Substitutions in a minibinder designed against YhcF

The target is YhcF, a GntR-family DNA-binding transcriptional regulator from the Terrabacteria group. The site combines a loop and helix near its N-terminus with helices and a connecting loop further along the chain. All structures and effects described here are computed from models of the interface, not measured.

Target sequence: MHLLIDLDSETPIYQQIRDRMVEAIADGQLAAGAALPSTRQLAVDLAINFHTVNKAYDLLRREGIIRINRKSGAVVHPDVKQPTAEAEAAAADWRRRARTLLAEADVRGLPRQDVQNFVRTTLDRFPGRDDTGTGRPPTAPHPGTATTA

Starting binder, 86 residues: GLAELLEEHRELLEKLKGLEVDDPEFEYYRSQMFSVYEQFERELSYVLRNYGKVNKEEIRRVFREYNEQAFEVLEPAEELWLERND

A model of the two together, with the target as the first chain:
Amino acid sequence: MHLLIDLDSETPIYQQIRDRMVEAIADGQLAAGAALPSTRQLAVDLAINFHTVNKAYDLLRREGIIRINRKSGAVVHPDVKQPTAEAEAAAADWRRRARTLLAEADVRGLPRQDVQNFVRTTLDRFPGRDDTGTGRPPTAPHPGTATTA
Amino acid sequence: GLAELLEEHRELLEKLKGLEVDDPEFEYYRSQMFSVYEQFERELSYVLRNYGKVNKEEIRRVFREYNEQAFEVLEPAEELWLERND
């Protein structure tokens, strides 16, 4: 696994790792329940110290994005992309941070339609039933692909 | 970035320096880990002072060597700890 890390950024490296993992899960590159590299292996892959990877994994675990088991290692939490009480509890913080980003865009004079289009196209890129089904219930399983039953 | 990482590493170095270990086998590993941390602090400090002059491959080598040395100490230390606490 290779994540893009900027050593010159003011953003802490462990935060960058956390952000790239969240993006990889949203993009469908890491499915719910998928095994993650050990912190040692990821430190080798990223050419960084293992303590920083440990810190990133602990942050992801505390946020409910991954599980860490001493014997089996780290996995993407099975509940990612599902509505849960934990996800709803985190939504207030997310909305607060998002409001600030939108306020910045408005103050800088970004056309509001461009902001809306950016949000829409970003979400459309993430695989999901609501993105592909436009809110309609599924009809029948698609032949030759994943089955629903 | 690197500046925050170096600061965090210096904090770990200080904690390890002040850690009192009565068991001679664990004190051996503490001492070995302290040497590894000191070398990394020196090399990372050099990289930070000369950022832009040190190429990316040299930076990657500094991290790779640190990880290698650290794991060579931590793996047997962790095995000893598990053996005595299980």

Each step modifies the incumbent, the best design so far, and is compared with it. Substitutions always refer to the binder.

Step 1 is N67E, in helix 3. N67 hydrogen-bonds to the backbone of target I48 and F50 and packs against N49. With glutamate in place, predicted affinity is much lower, and no reliable pose emerges. Glutamate is longer, charged and unable to donate a hydrogen bond, so it probably cannot pair with that backbone as the amide does.

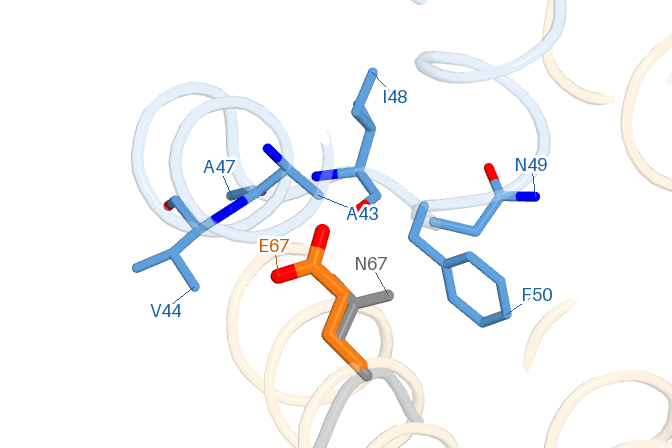
N67E (old side chain gray, new orange), overlaid on the earlier pose, near target I48, N49 and F50 (blue). Here and below, any dashes link polar atoms that lie close in one sampled model; the text goes by what most predictions agree on, which may be fewer bonds.

Step 2, F71L, replaces a helix 3 ring that lies against target R40 and F50. The prediction is that binding falls sharply. The complex cannot be modelled with confidence, which suggests that hydrophobicity alone does not replace a broad aromatic face.

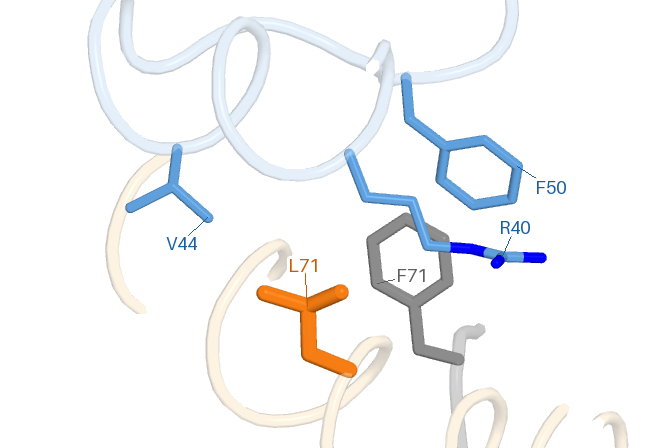
F71L beside target R40, V44 and F50.

Step 3, F71E, puts an acid at the same contact with target R40 and F50. It is predicted to underperform the incumbent, and its pose is uncertain. Any attraction to the arginine apparently fails to repay the loss of the ring.

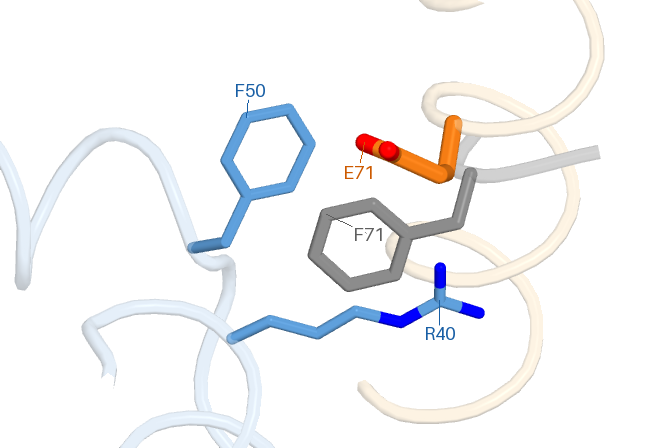
F71E beside target R40 and F50.

Step 4 pairs L2V with N67E. L2, in helix 1, packs on target L7 and shares a backbone hydrogen bond with it, while N67 binds the backbone of target I48 and F50. Together they greatly reduce predicted binding and leave no dependable pose. N67E does this alone, so the effect of valine is unknown.

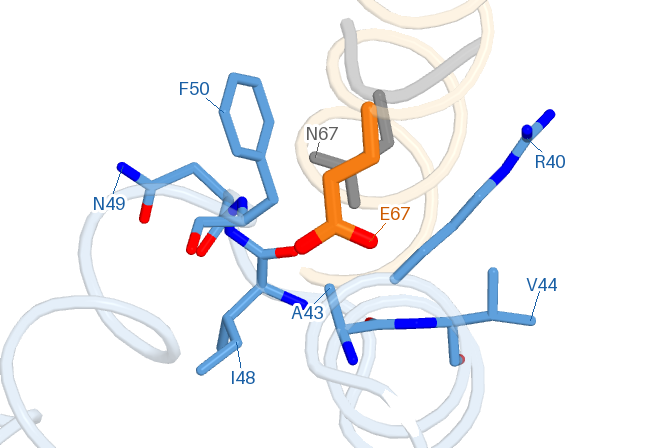
N67E, overlaid on the earlier pose, near target I48, N49 and F50.

Step 5, F71K, exchanges the ring on target R40 and F50 for a flexible cation. Affinity is expected to be far lower, and the model settles on no clear arrangement. Lysine may repel R40, but the loss shared by all three replacements is aromatic packing.

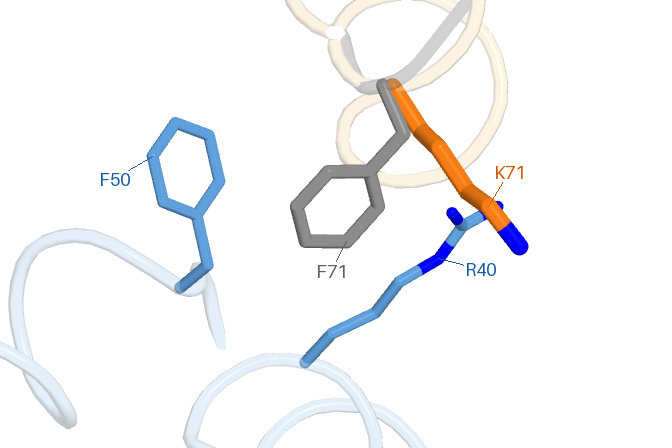
F71K, overlaid on the earlier pose, beside target R40 and F50.

Step 6 is E8W, in helix 1, where E8 forms a salt bridge with target K55. The computed result is a steep drop in binding, without a trustworthy pose. Lost charge pairing and added bulk are both plausible causes.

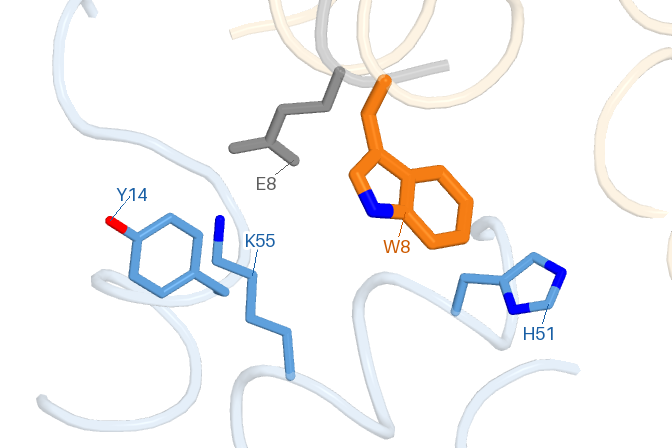
E8W near target Y14, H51 and K55.

Step 7, A70G, removes a helix 3 methyl group that rests on target F50. This variant is predicted to outperform the incumbent and replaces it. G70 only grazes F50, while binder Y37 and Y66 gain hydrogen bonds to target H51. Glycine usually destabilizes a helix, but here the extra room may let neighboring residues settle more favorably.

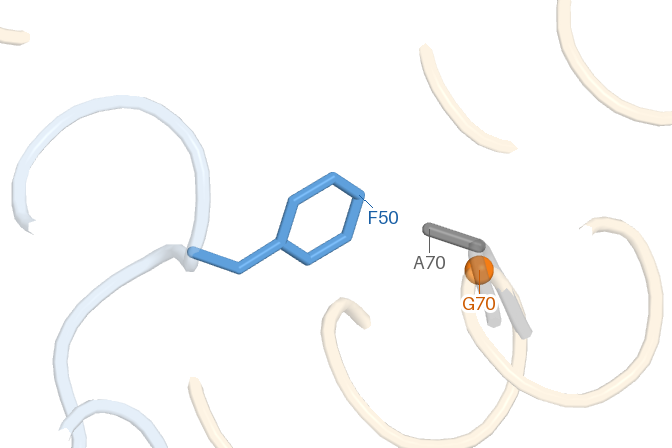
A70G beside target F50.

Step 8 is E75D, further along helix 3. E75 forms a salt bridge with target R40 in the starting design but hardly reaches it in the incumbent. The substitution boosts predicted binding and is carried forward. D75 restores the bridge, and binder N67 gains packing on target F50. The shorter acid probably holds its charge in a better position.

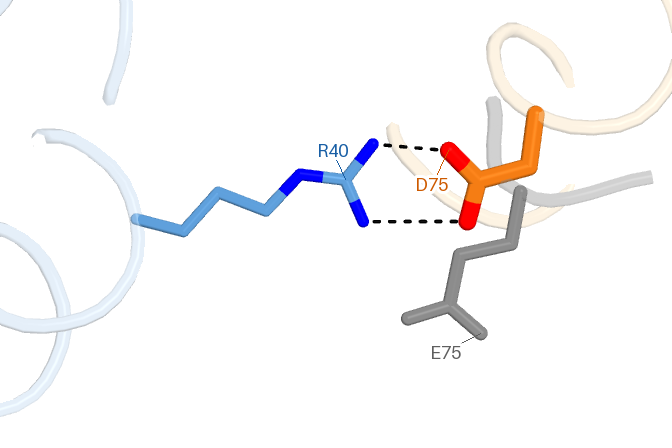
E75D beside target R40.

Step 9 combines E8Y and D75W, replacing the acids paired with target K55 and R40, respectively. With both present, modelled affinity is much lower and the pose is unresolved. Removing both salt bridges is a likely cause, although the two contributions cannot be separated.

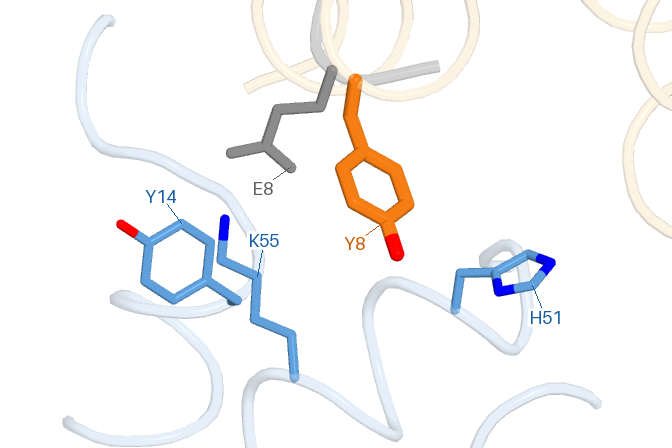
E8Y, overlaid on the earlier pose, near target Y14, H51 and K55.

Step 10 combines Y51W and F71R. Y51, in a binder loop, packs against target D8, and F71 covers target R40 and F50. The forecast is for far weaker binding, with no convincing pose. The earlier F71 variants make loss of that ring a sufficient explanation, leaving tryptophan unassessed.

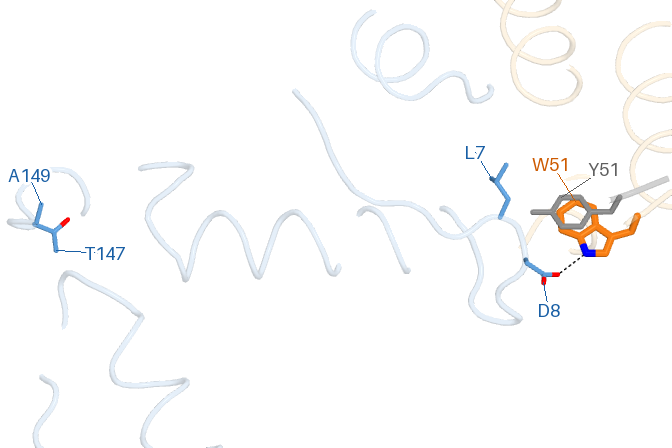
Y51W near target L7, D8, T147 and A149.

Step 11, G1Y, alters the binder's first residue, whose backbone hydrogen-bonds to that of target S9 and T11. It is predicted to fall far short of the incumbent and cannot be placed reliably. These bonds need no side chain, so tyrosine may crowd the target loop or restrict the required backbone shape.

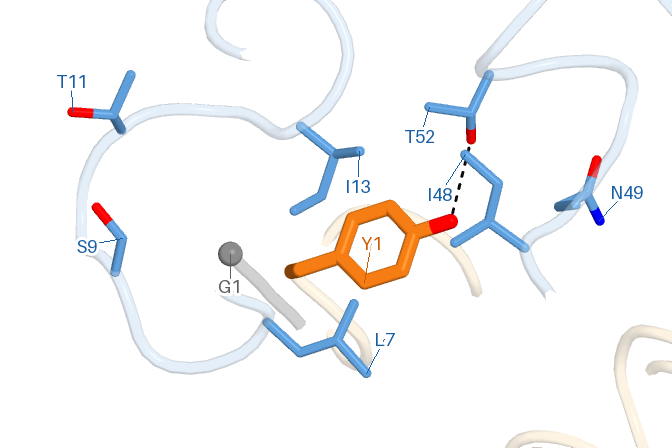
G1Y near target L7, S9, T11 and I13.

Step 12, L5V, shortens a helix 1 side chain that touches target I13 and N49. Predicted binding stays about as it was, and the incumbent stands. V5 keeps the I13 contact but loses N49, suggesting that the latter contributes little from this position.

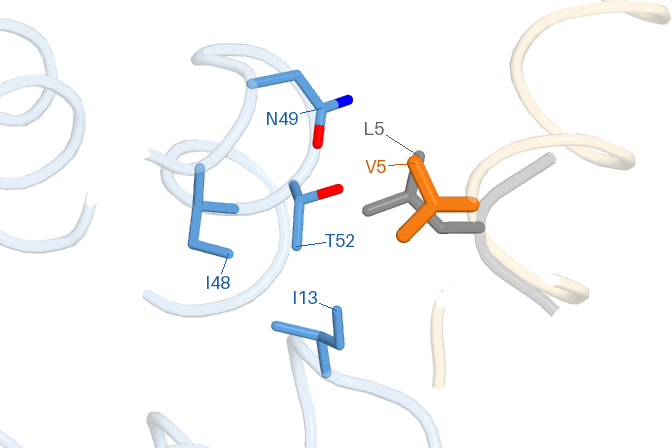
L5V near target I13, I48, N49 and T52.

Step 13 joins L2I to Y66V. L2 lies along target L7, and Y66, in helix 3, packs on target N49 and F50. Once both are introduced, expected affinity is far lower and no secure pose is found. Loss of the ring or altered packing at L7 could be responsible, and both new residues branch near the backbone, which helices tend to disfavor.

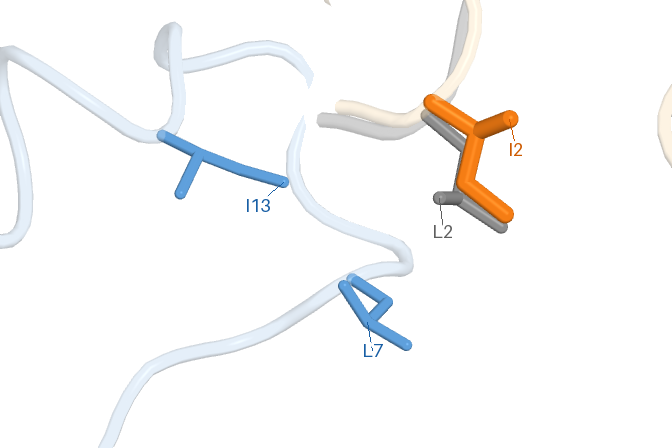
L2I beside target L7 and I13.

Step 14, Y51F, removes the hydroxyl from the loop residue against target D8. The prediction is essentially flat, and the substitution is not retained. F51 makes the same contact, so the hydroxyl appears dispensable.

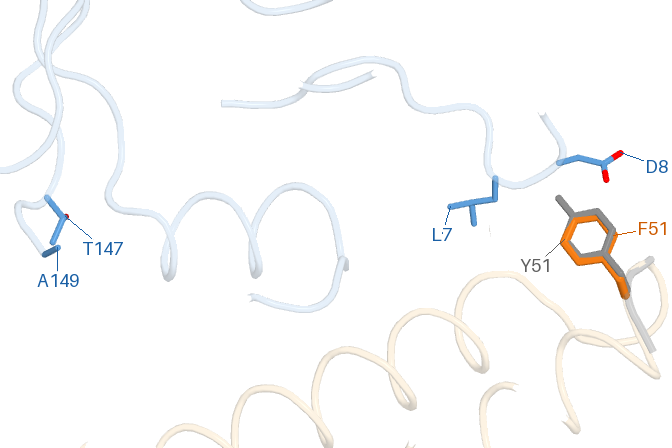
Y51F near target L7, D8, T147 and A149.

Step 15, F63A, truncates a helix 3 residue spanning target A47, I48 and N49. In the model it underperforms the incumbent by a wide margin. A63 touches only I48. Binder Y51 gains a hydrogen bond to target D8 and binder I59 meets target L7, but these apparently cannot compensate for uncovering the loop.

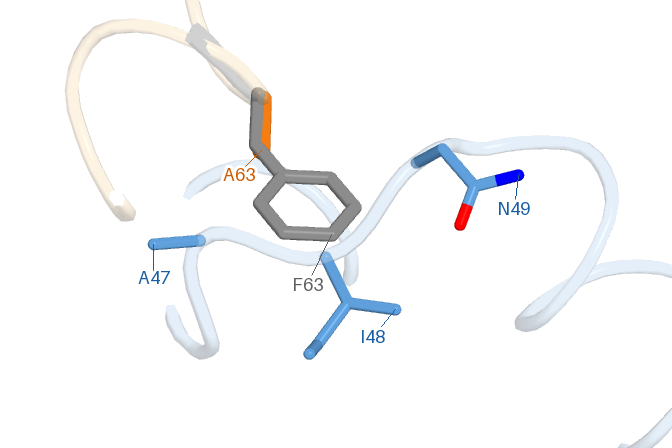
F63A beside target A47, I48 and N49.

Step 16, Y66Q, puts an amide in place of the ring on target N49 and F50. This strongly reduces computed binding. Q66 hydrogen-bonds to N49, but binder F40 loses target N49 and binder L74 loses target F50. The tyrosine probably supports a wider packed surface that a hydrogen bond cannot replace.

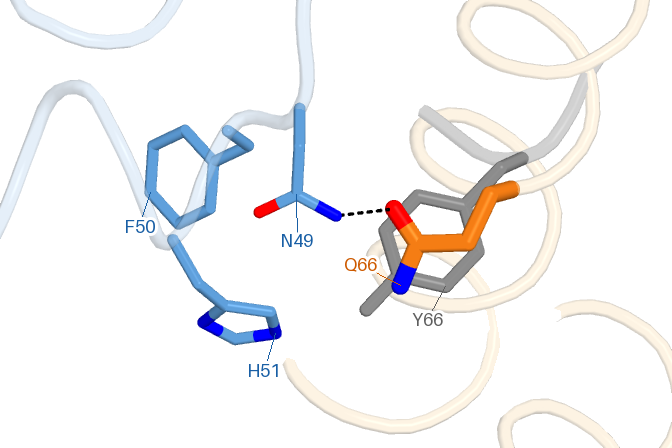
Y66Q beside target N49, F50 and H51.

Step 17 makes E8D and K15E, both in helix 1. E8 pairs with target K55, whereas K15 has no persistent target contact. With these substitutions, predicted affinity is higher, and the variant becomes the incumbent. D8 keeps the salt bridge, and E15 also makes no lasting contact. Better bridge geometry or a more negative surface near K55 could help, but the contacts do not explain the gain or assign it to either change.

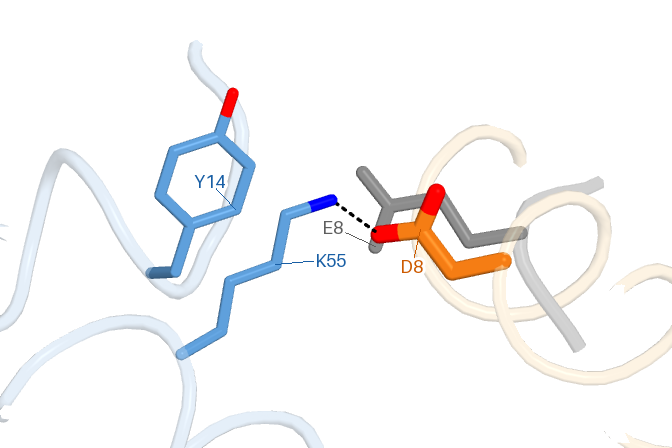
E8D near target Y14 and K55.

Step 18 combines L16I and G70A. L16, in helix 1, makes no regular target contact, and G70 skims target F50. The computed outcome is roughly level, so the incumbent remains. I16 stays out of contact, while A70 packs on F50 again. The advantage of glycine may therefore depend on context, or be offset here by L16I.

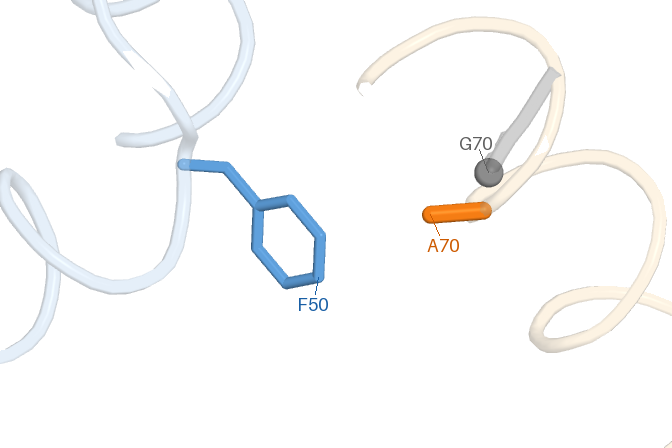
G70A beside target F50.

The best design is that of step 17, carrying E8D, K15E, A70G and E75D. It is predicted to bind far better than the starting design, and its interface is modelled with confidence.

Final sequence: GLAELLEDHRELLEELKGLEVDDPEFEYYRSQMFSVYEQFERELSYVLRNYGKVNKEEIRRVFREYNEQGFEVLDPAEELWLERND

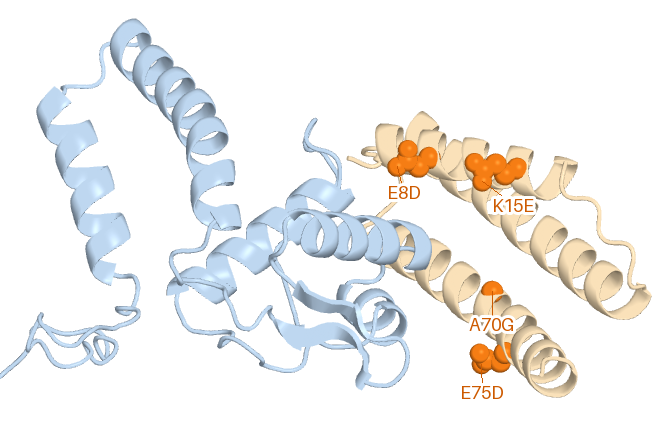
The final complex, with the target pale blue, the binder pale orange and side chains that differ from the start as orange spheres.

The predictions favor a binder that covers target A47 to F50 and neighboring R40 with aromatic side chains, at F63, Y66 and F71, and bonds to the target backbone through the amide of N67. They favor acids on either side, with binder D75 paired to target R40 and binder D8 to target K55. Aspartate is preferred at 75, while its advantage at 8 is seen only together with K15E. At the N-terminus, the models favor keeping G1 against the target S9 to T11 backbone and L2 against target L7, although L2 is never varied alone.

Binder position 70 suits a small residue, position 5 accepts leucine or valine, and position 51 accepts tyrosine or phenylalanine. Binder E4, L12, F40, R60 and L74 also contact the target in the final model but are untested. The changes to avoid, on these predictions, are replacing the helix 3 rings with smaller or polar side chains, putting glutamate at 67, adding bulk at 1, and trading the salt-bridging acids for aromatics.